The target is a carboxymuconolactone decarboxylase family protein from Paraburkholderia bannensis.

Target sequence: MQISRMDAGSALISSLYGSSYQDALERLGEIAPHFRDLIVEVIAGTVYTRAQLDQRSRELVAIASLATLGHALPQLKVHVAGALALGWTRSEIVEVLTQVAMHAGFPAARNAIMAAAEVFEAQQILDHKVPQ

Starting nanobody, numbered sequentially along the chain: EVQLVESGGGLVQPGGSLRLSCAASDYLSSLLAIGWYRQAPGKGREFVAAILDPLITYYADSVKGRFTISRDNSKNTVYLQMNSLRAEDTAVYYCAALRRGGGRKLYWGQGTQVTVSS

Every structure and change in binding described here is a prediction, not a measurement.

## Trial 1: three swaps in CDR2

Do L52M, D53G and Y58W hurt the nanobody's predicted binding? No, they help, and all three carry forward. The flexible M52 keeps leucine's contact with target A122 and reaches E118 and V119 in place of Q123. W58 gives up a hydrogen bond to target Q123 but lies against A122 as well as L126. G53 drops an aspartate that only grazed target K77. Broader packing on the target's last helix may explain the gain.

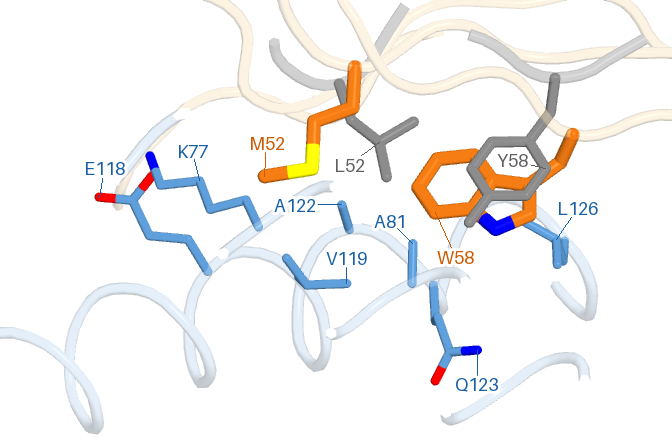
L52M and Y58W near target E118, V119, A122, Q123 and L126, with old side chains gray, new ones orange and target residues blue. Only one of the repeated predictions is pictured each time, with dashes for its possible hydrogen bonds; the discussion ignores those that don't recur across predictions.

## Trial 2: positions 33, 58 and 104

What is the net effect of A33V, W58Y and R104S on the best design so far? A net loss in predicted binding. V33 in CDR1 adds target A122 to its contact with I125, but the smaller Y58 loses A122, and S104 in CDR3 only brushes the Q124 that arginine rested on. Binder L98 also slips off target A122 and I125. No single swap can be blamed.

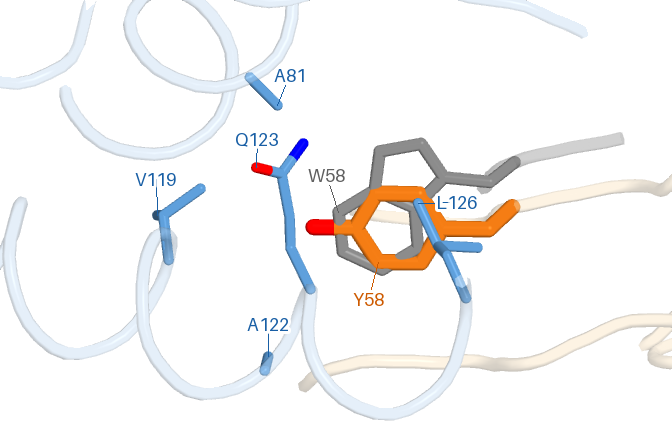
W58Y beside target V119, A122, Q123 and L126.

## Trial 3: positions 50 and 106

Would A50V and L106M be worth keeping? No, predicted binding falls sharply. V50 in CDR2 meets target L126 instead of I125, while M106 in CDR3 keeps I125 but loses H128. The binder's framework residue Y37 also loses its hydrogen bond to the backbone of target I125. Extra bulk at 50 may push this stretch of the target out of place.

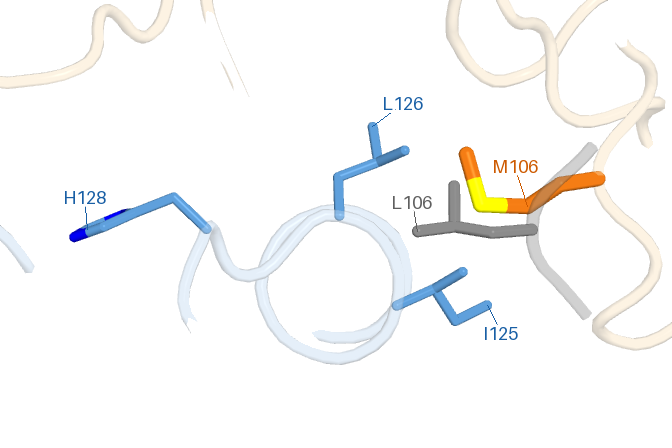
L106M with target I125, L126 and H128.

## Trial 4: three alanines

Do A33W, A96Y and A97M improve the predicted affinity? No, it drops steeply, and no reliable bound structure emerges. Binder A33 sat against target I125, with A96 and A97 of CDR3 just within reach of it. Three much larger side chains probably leave that isoleucine too little room.

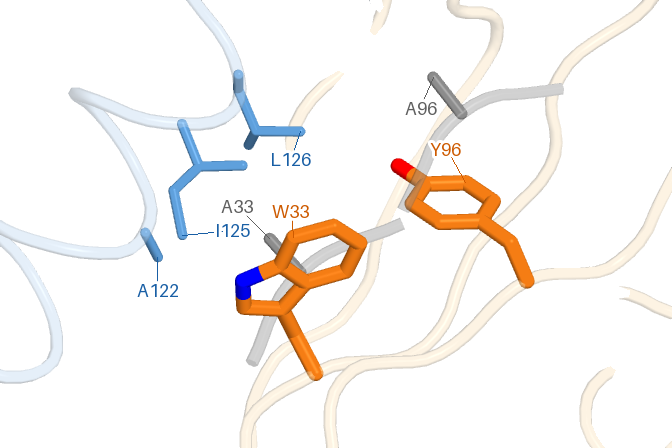
A33W and A96Y near target A122, I125 and L126.

## Trial 5: positions 54 and 57

In what direction, if any, do P54E and T57S move predicted binding? Upward, so both join the best design so far. In CDR2, E54 trades proline's backbone hydrogen bond to target S20 for a salt bridge with R27. T57 merely leaned on target S20, whereas S57 hydrogen bonds to the backbones and side chains of both S19 and S20. Binder L55 also gains a backbone bond to target Y21. Complementary charge and a small hydroxyl seem to suit this polar patch.

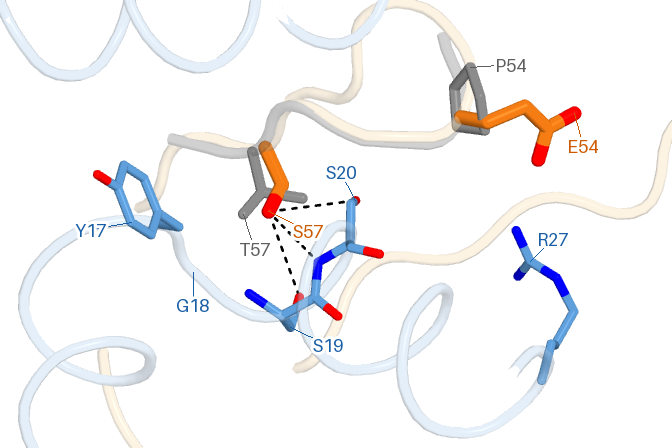
T57S and P54E with target S19, S20 and R27.

## Trial 6: neighbours in CDR3

Do R104S and K105R harm binding? No, the prediction is essentially unchanged, and neither is kept. Serine gives up most of arginine's contact with target Q124, and binder position 105 has no lasting contact either way. Binder I69 picks up a backbone hydrogen bond to target S19. The long side chain at 104 looks dispensable.

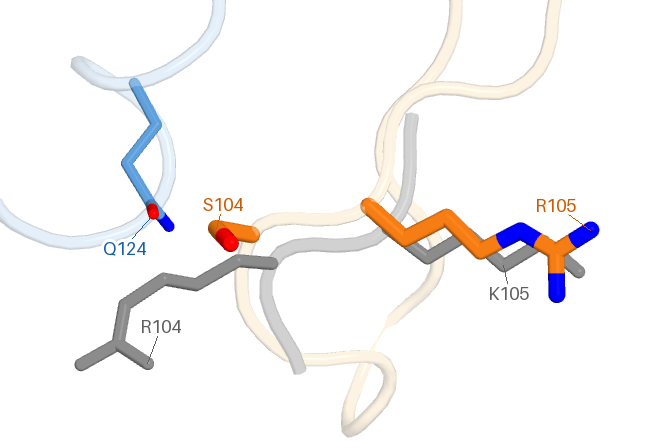
R104S and K105R near target Q124.

## Trial 7: swaps in all three CDRs

What do A33V, I51N, Y59T and R104S do to binding overall? They bring a predicted gain, and all four carry forward. N51 hydrogen bonds to target S20, which isoleucine hardly reached. T59 loses tyrosine's hold on target S19, though binder I69 now bonds to that serine through its backbone. V33 covers target A122 and I125 as alanine did, and S104 just skims Q124.

The polar N51 is a plausible contributor, but is not tested alone. A33V and R104S were also in the losing second trial, which casts some suspicion on W58Y there.

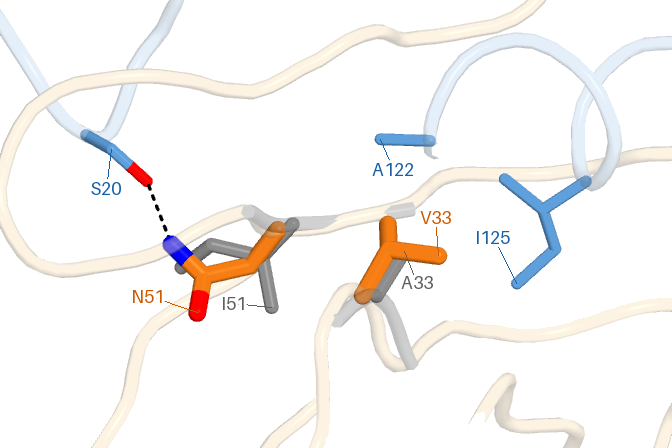
A33V and I51N with target S20, A122 and I125.

## Trial 8: aromatic rings in CDR3

Would L98Y and K105F earn a place? Not especially: predicted binding barely changes, so they are left out. Y98 turns leucine's glancing contacts into packing on target E121 and I125, plus a hydrogen bond to E121. F105, like lysine, finds no steady partner. Meanwhile binder V33 and Y37 lose their links to target I125, so gains and losses may cancel.

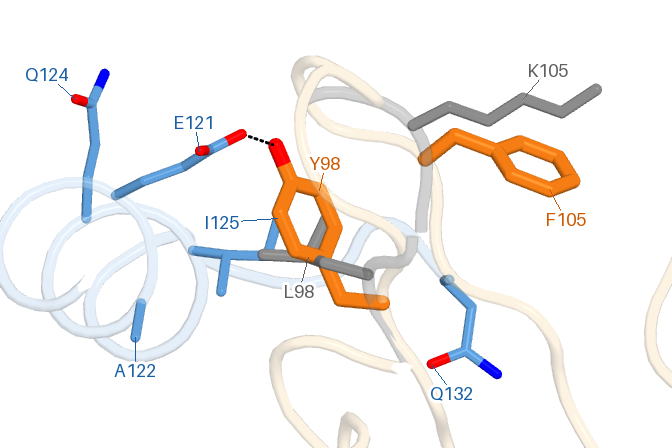
L98Y and K105F near target E121, A122, Q124 and I125.

## Trial 9: positions 32, 55, 57 and 58

Is affinity expected to improve with L32I, L55F, S57M and W58Y? No, it is predicted to drop a long way. In CDR1, L32 spanned target E118, E121 and A122, while I32, branched closer to its backbone, reaches only E118. F55 adds target A24 but loses the backbone bond to Y21. M57 has no hydroxyl and loses the bonds to target S19. Y58 still meets target L126. Lost packing and lost hydrogen bonds could both matter.

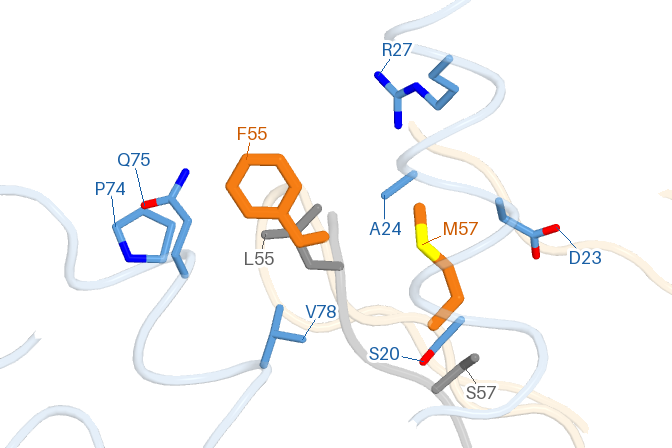
L55F and S57M with target S20, A24, P74 and V78.

## Trial 10: positions 51 and 103

Which way do N51W and G103Y shift predicted binding? Steeply downward. W51 lies against target S20 and D23 but loses asparagine's hydrogen bond to S20. Y103 in CDR3 makes no lasting contact, where glycine grazed target Q124. Binder V33 and Y37 also stop packing on target I125. A bulky ring may fit poorly beside the serine, or CDR3 may need glycine's flexibility.

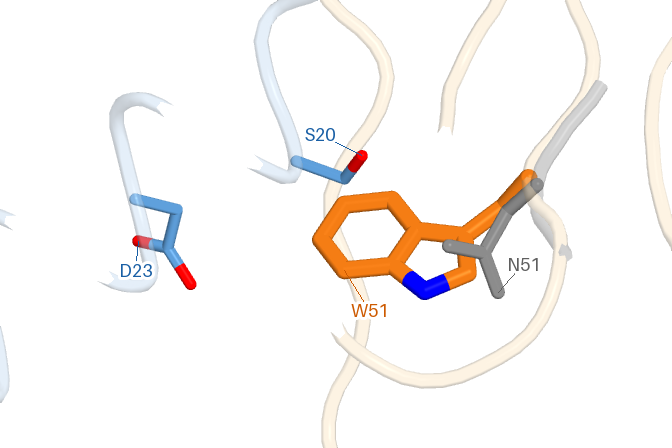
N51W beside target S20 and D23.

## Trial 11: three leucines and a tryptophan

Do L32Y, L55I, W58R and L106N weaken predicted binding? Yes, severely, and the variant has no trustworthy bound pose. Binder L32 lay along target E118, E121 and A122, L55 on P74 and V78, W58 on L126, and L106 on I125 and V130. The swaps reshape the first two contacts and put charged or polar groups at the others, probably disturbing too much hydrophobic packing at once.

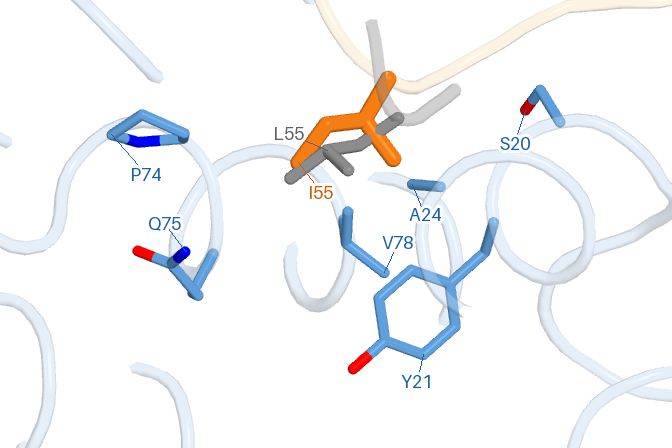
L55I near target Y21, P74 and V78.

## Trial 12: positions 57 and 100

What is the net result of S57N and R100K? A large predicted loss, conservative as they look. N57 still hydrogen bonds to the side chains of target S19 and S20, but no longer to their backbone. K100 in CDR3 keeps the positive charge yet loses the salt bridge to target E118, perhaps because it lacks arginine's reach and broad tip. Either could be costly.

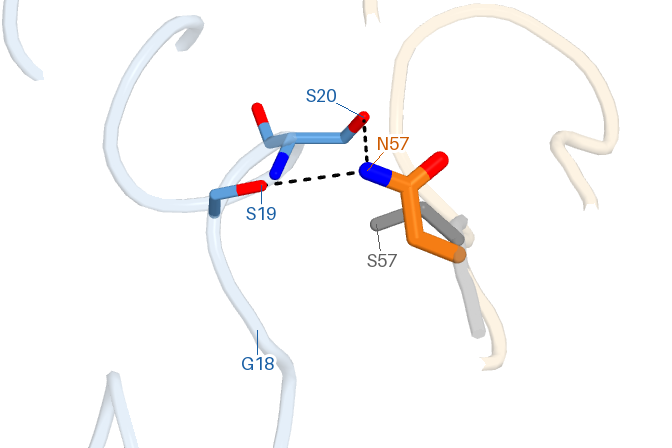
S57N with target G18, S19 and S20.

## Trial 13: positions 32, 50 and 100

Are L32H, A50L and R100Y worth adopting? No, predicted binding declines. H32 and Y100 both hydrogen bond to target E118, but the salt bridge is gone and position 32 no longer covers target A122. L50, like valine earlier, meets target L126 instead of I125, and binder V33, Y37 and F47 all stop packing on I125. The new bonds apparently cannot make up for this.

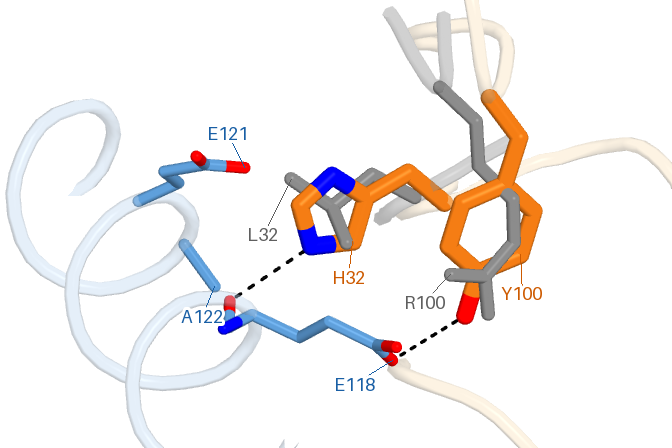
L32H and R100Y with target E118, E121 and A122.

## Trial 14: swaps in CDR2 and CDR3

Do N51Y, I56L, L98P and S104T raise the predicted affinity? No, it falls heavily. Y51 loses the hydrogen bond to target S20, and binder L32 and M52 come off target A122. Yet L56 adds target A81 to K77 and V78, P98 settles against E121, Q124 and I125, and T104 bonds to H128 through its backbone. The contacts alone do not explain so large a drop, though proline may strain CDR3.

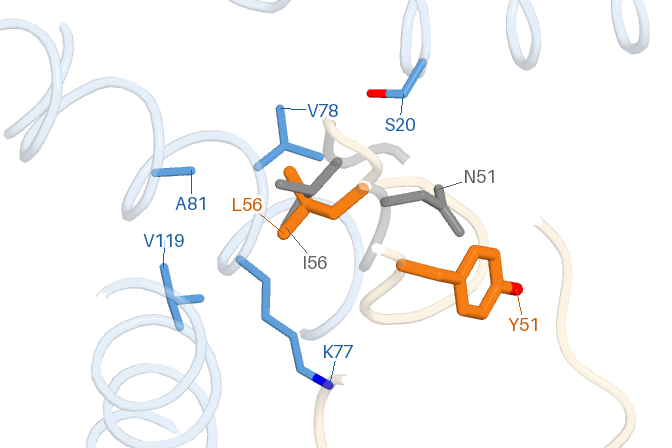
I56L and N51Y near target S20, K77, V78 and A81.

## Trial 15: positions 32 and 106

Where do L32E and L106M take predicted binding? Downward. E32 gives up leucine's packing and puts a negative charge close to target E118, where repulsion is likely. M106 only brushes target I125, whereas leucine rested on both I125 and V130. Both swaps plausibly loosen the fit.

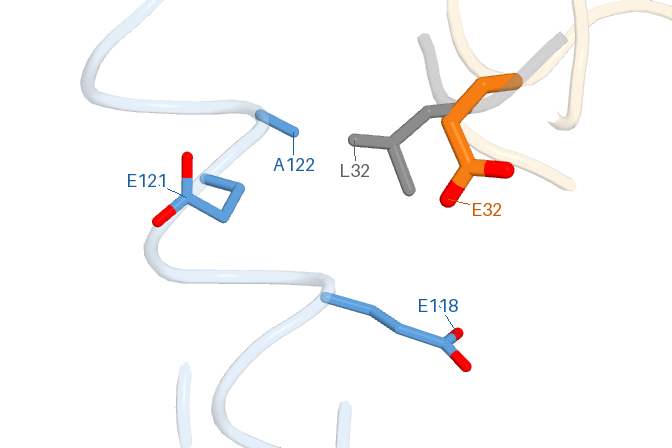
L32E beside target E118, E121 and A122.

## Trial 16: positions 57 and 104

Do S57T and S104R, both returns to starting residues, hurt predicted binding? Yes, they do. T57 keeps the hydrogen bonds to target S20 and touches G18, but loses those to S19. R104, like serine, only skims target Q124. Since that exchange mattered little in the sixth trial, threonine's extra methyl group is the likelier cause.

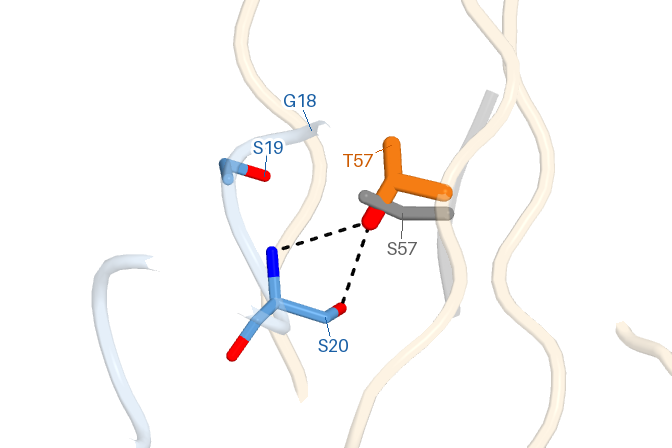
S57T with target G18, S19 and S20.

## Trial 17: positions 56, 57, 100 and 104

What is the combined effect of I56E, S57T, R100N and S104D? A large predicted loss, with no dependable bound structure. E56 puts a charge where isoleucine packed against target K77 and V78, and T57 alters the residue bonded to target S19 and S20. N100 cannot form a salt bridge with target E118. With D104 replacing a serine near target Q124, the binder becomes more negative, which may sit badly with this glutamate-bearing helix.

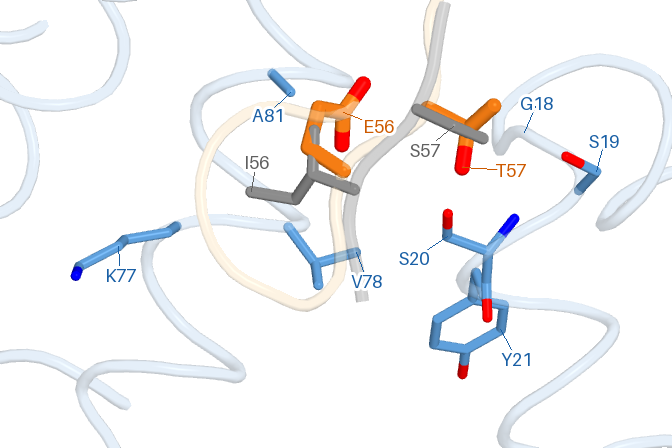
I56E and S57T, laid onto the earlier design's pose, near target S19, S20, K77 and V78.

## Trial 18: positions 50, 57 and 100

Would A50M, S57T and R100Y be worth carrying forward? No, predicted binding is far weaker. M50 meets target L126 instead of I125, and binder V33 and Y37 lose their packing on I125. T57 again gives up target S19, and Y100 rests on target E118 without a salt bridge. Each echoes an earlier loss, though their shares cannot be separated.

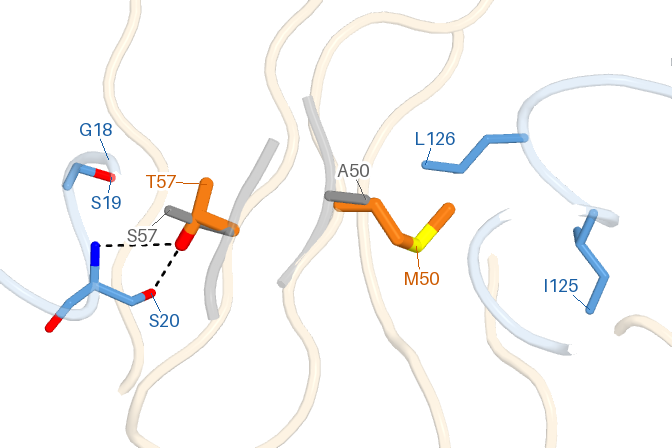
S57T and A50M with target S19, S20, I125 and L126.

## What this target wants

The best design overall comes from the seventh trial and is predicted to bind far better than the start, with a confidently modelled interface. It carries A33V, I51N, L52M, D53G, P54E, T57S, Y58W, Y59T and R104S.

Final sequence: EVQLVESGGGLVQPGGSLRLSCAASDYLSSLLVIGWYRQAPGKGREFVAANMGELISWTADSVKGRFTISRDNSKNTVYLQMNSLRAEDTAVYYCAALRRGGGSKLYWGQGTQVTVSS

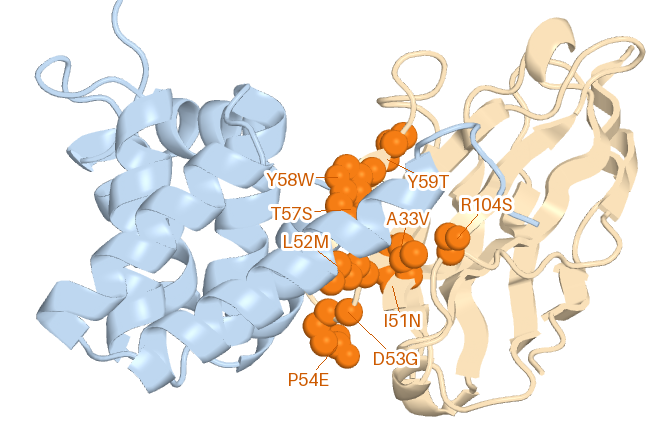
The whole final complex, with the target pale blue, the binder pale orange and side chains that differ from the start as orange spheres.

The swaps came in groups, so preferences at single positions are inferences. The predictions favor close hydrophobic packing around target A122, I125 and L126, supplied by binder L32, V33, Y37, F47, A50, M52, W58 and L106, with Y37 also bonding to the target's backbone. Binder L55 and I56 cover a second patch around target V78.

At target S19 and S20, the predictions favor compact polar side chains: serine at binder 57 and asparagine at 51. They also favor two salt bridges, from binder E54 to target R27 and from binder R100 to target E118. Binder positions 98, 104 and 105 appear more tolerant.

The things to avoid are those that accompany predicted losses: anything larger than alanine at binder 50, aromatic rings at 51, a negative charge at 32, bulkier residues at 57, and giving up arginine at 100, even for lysine.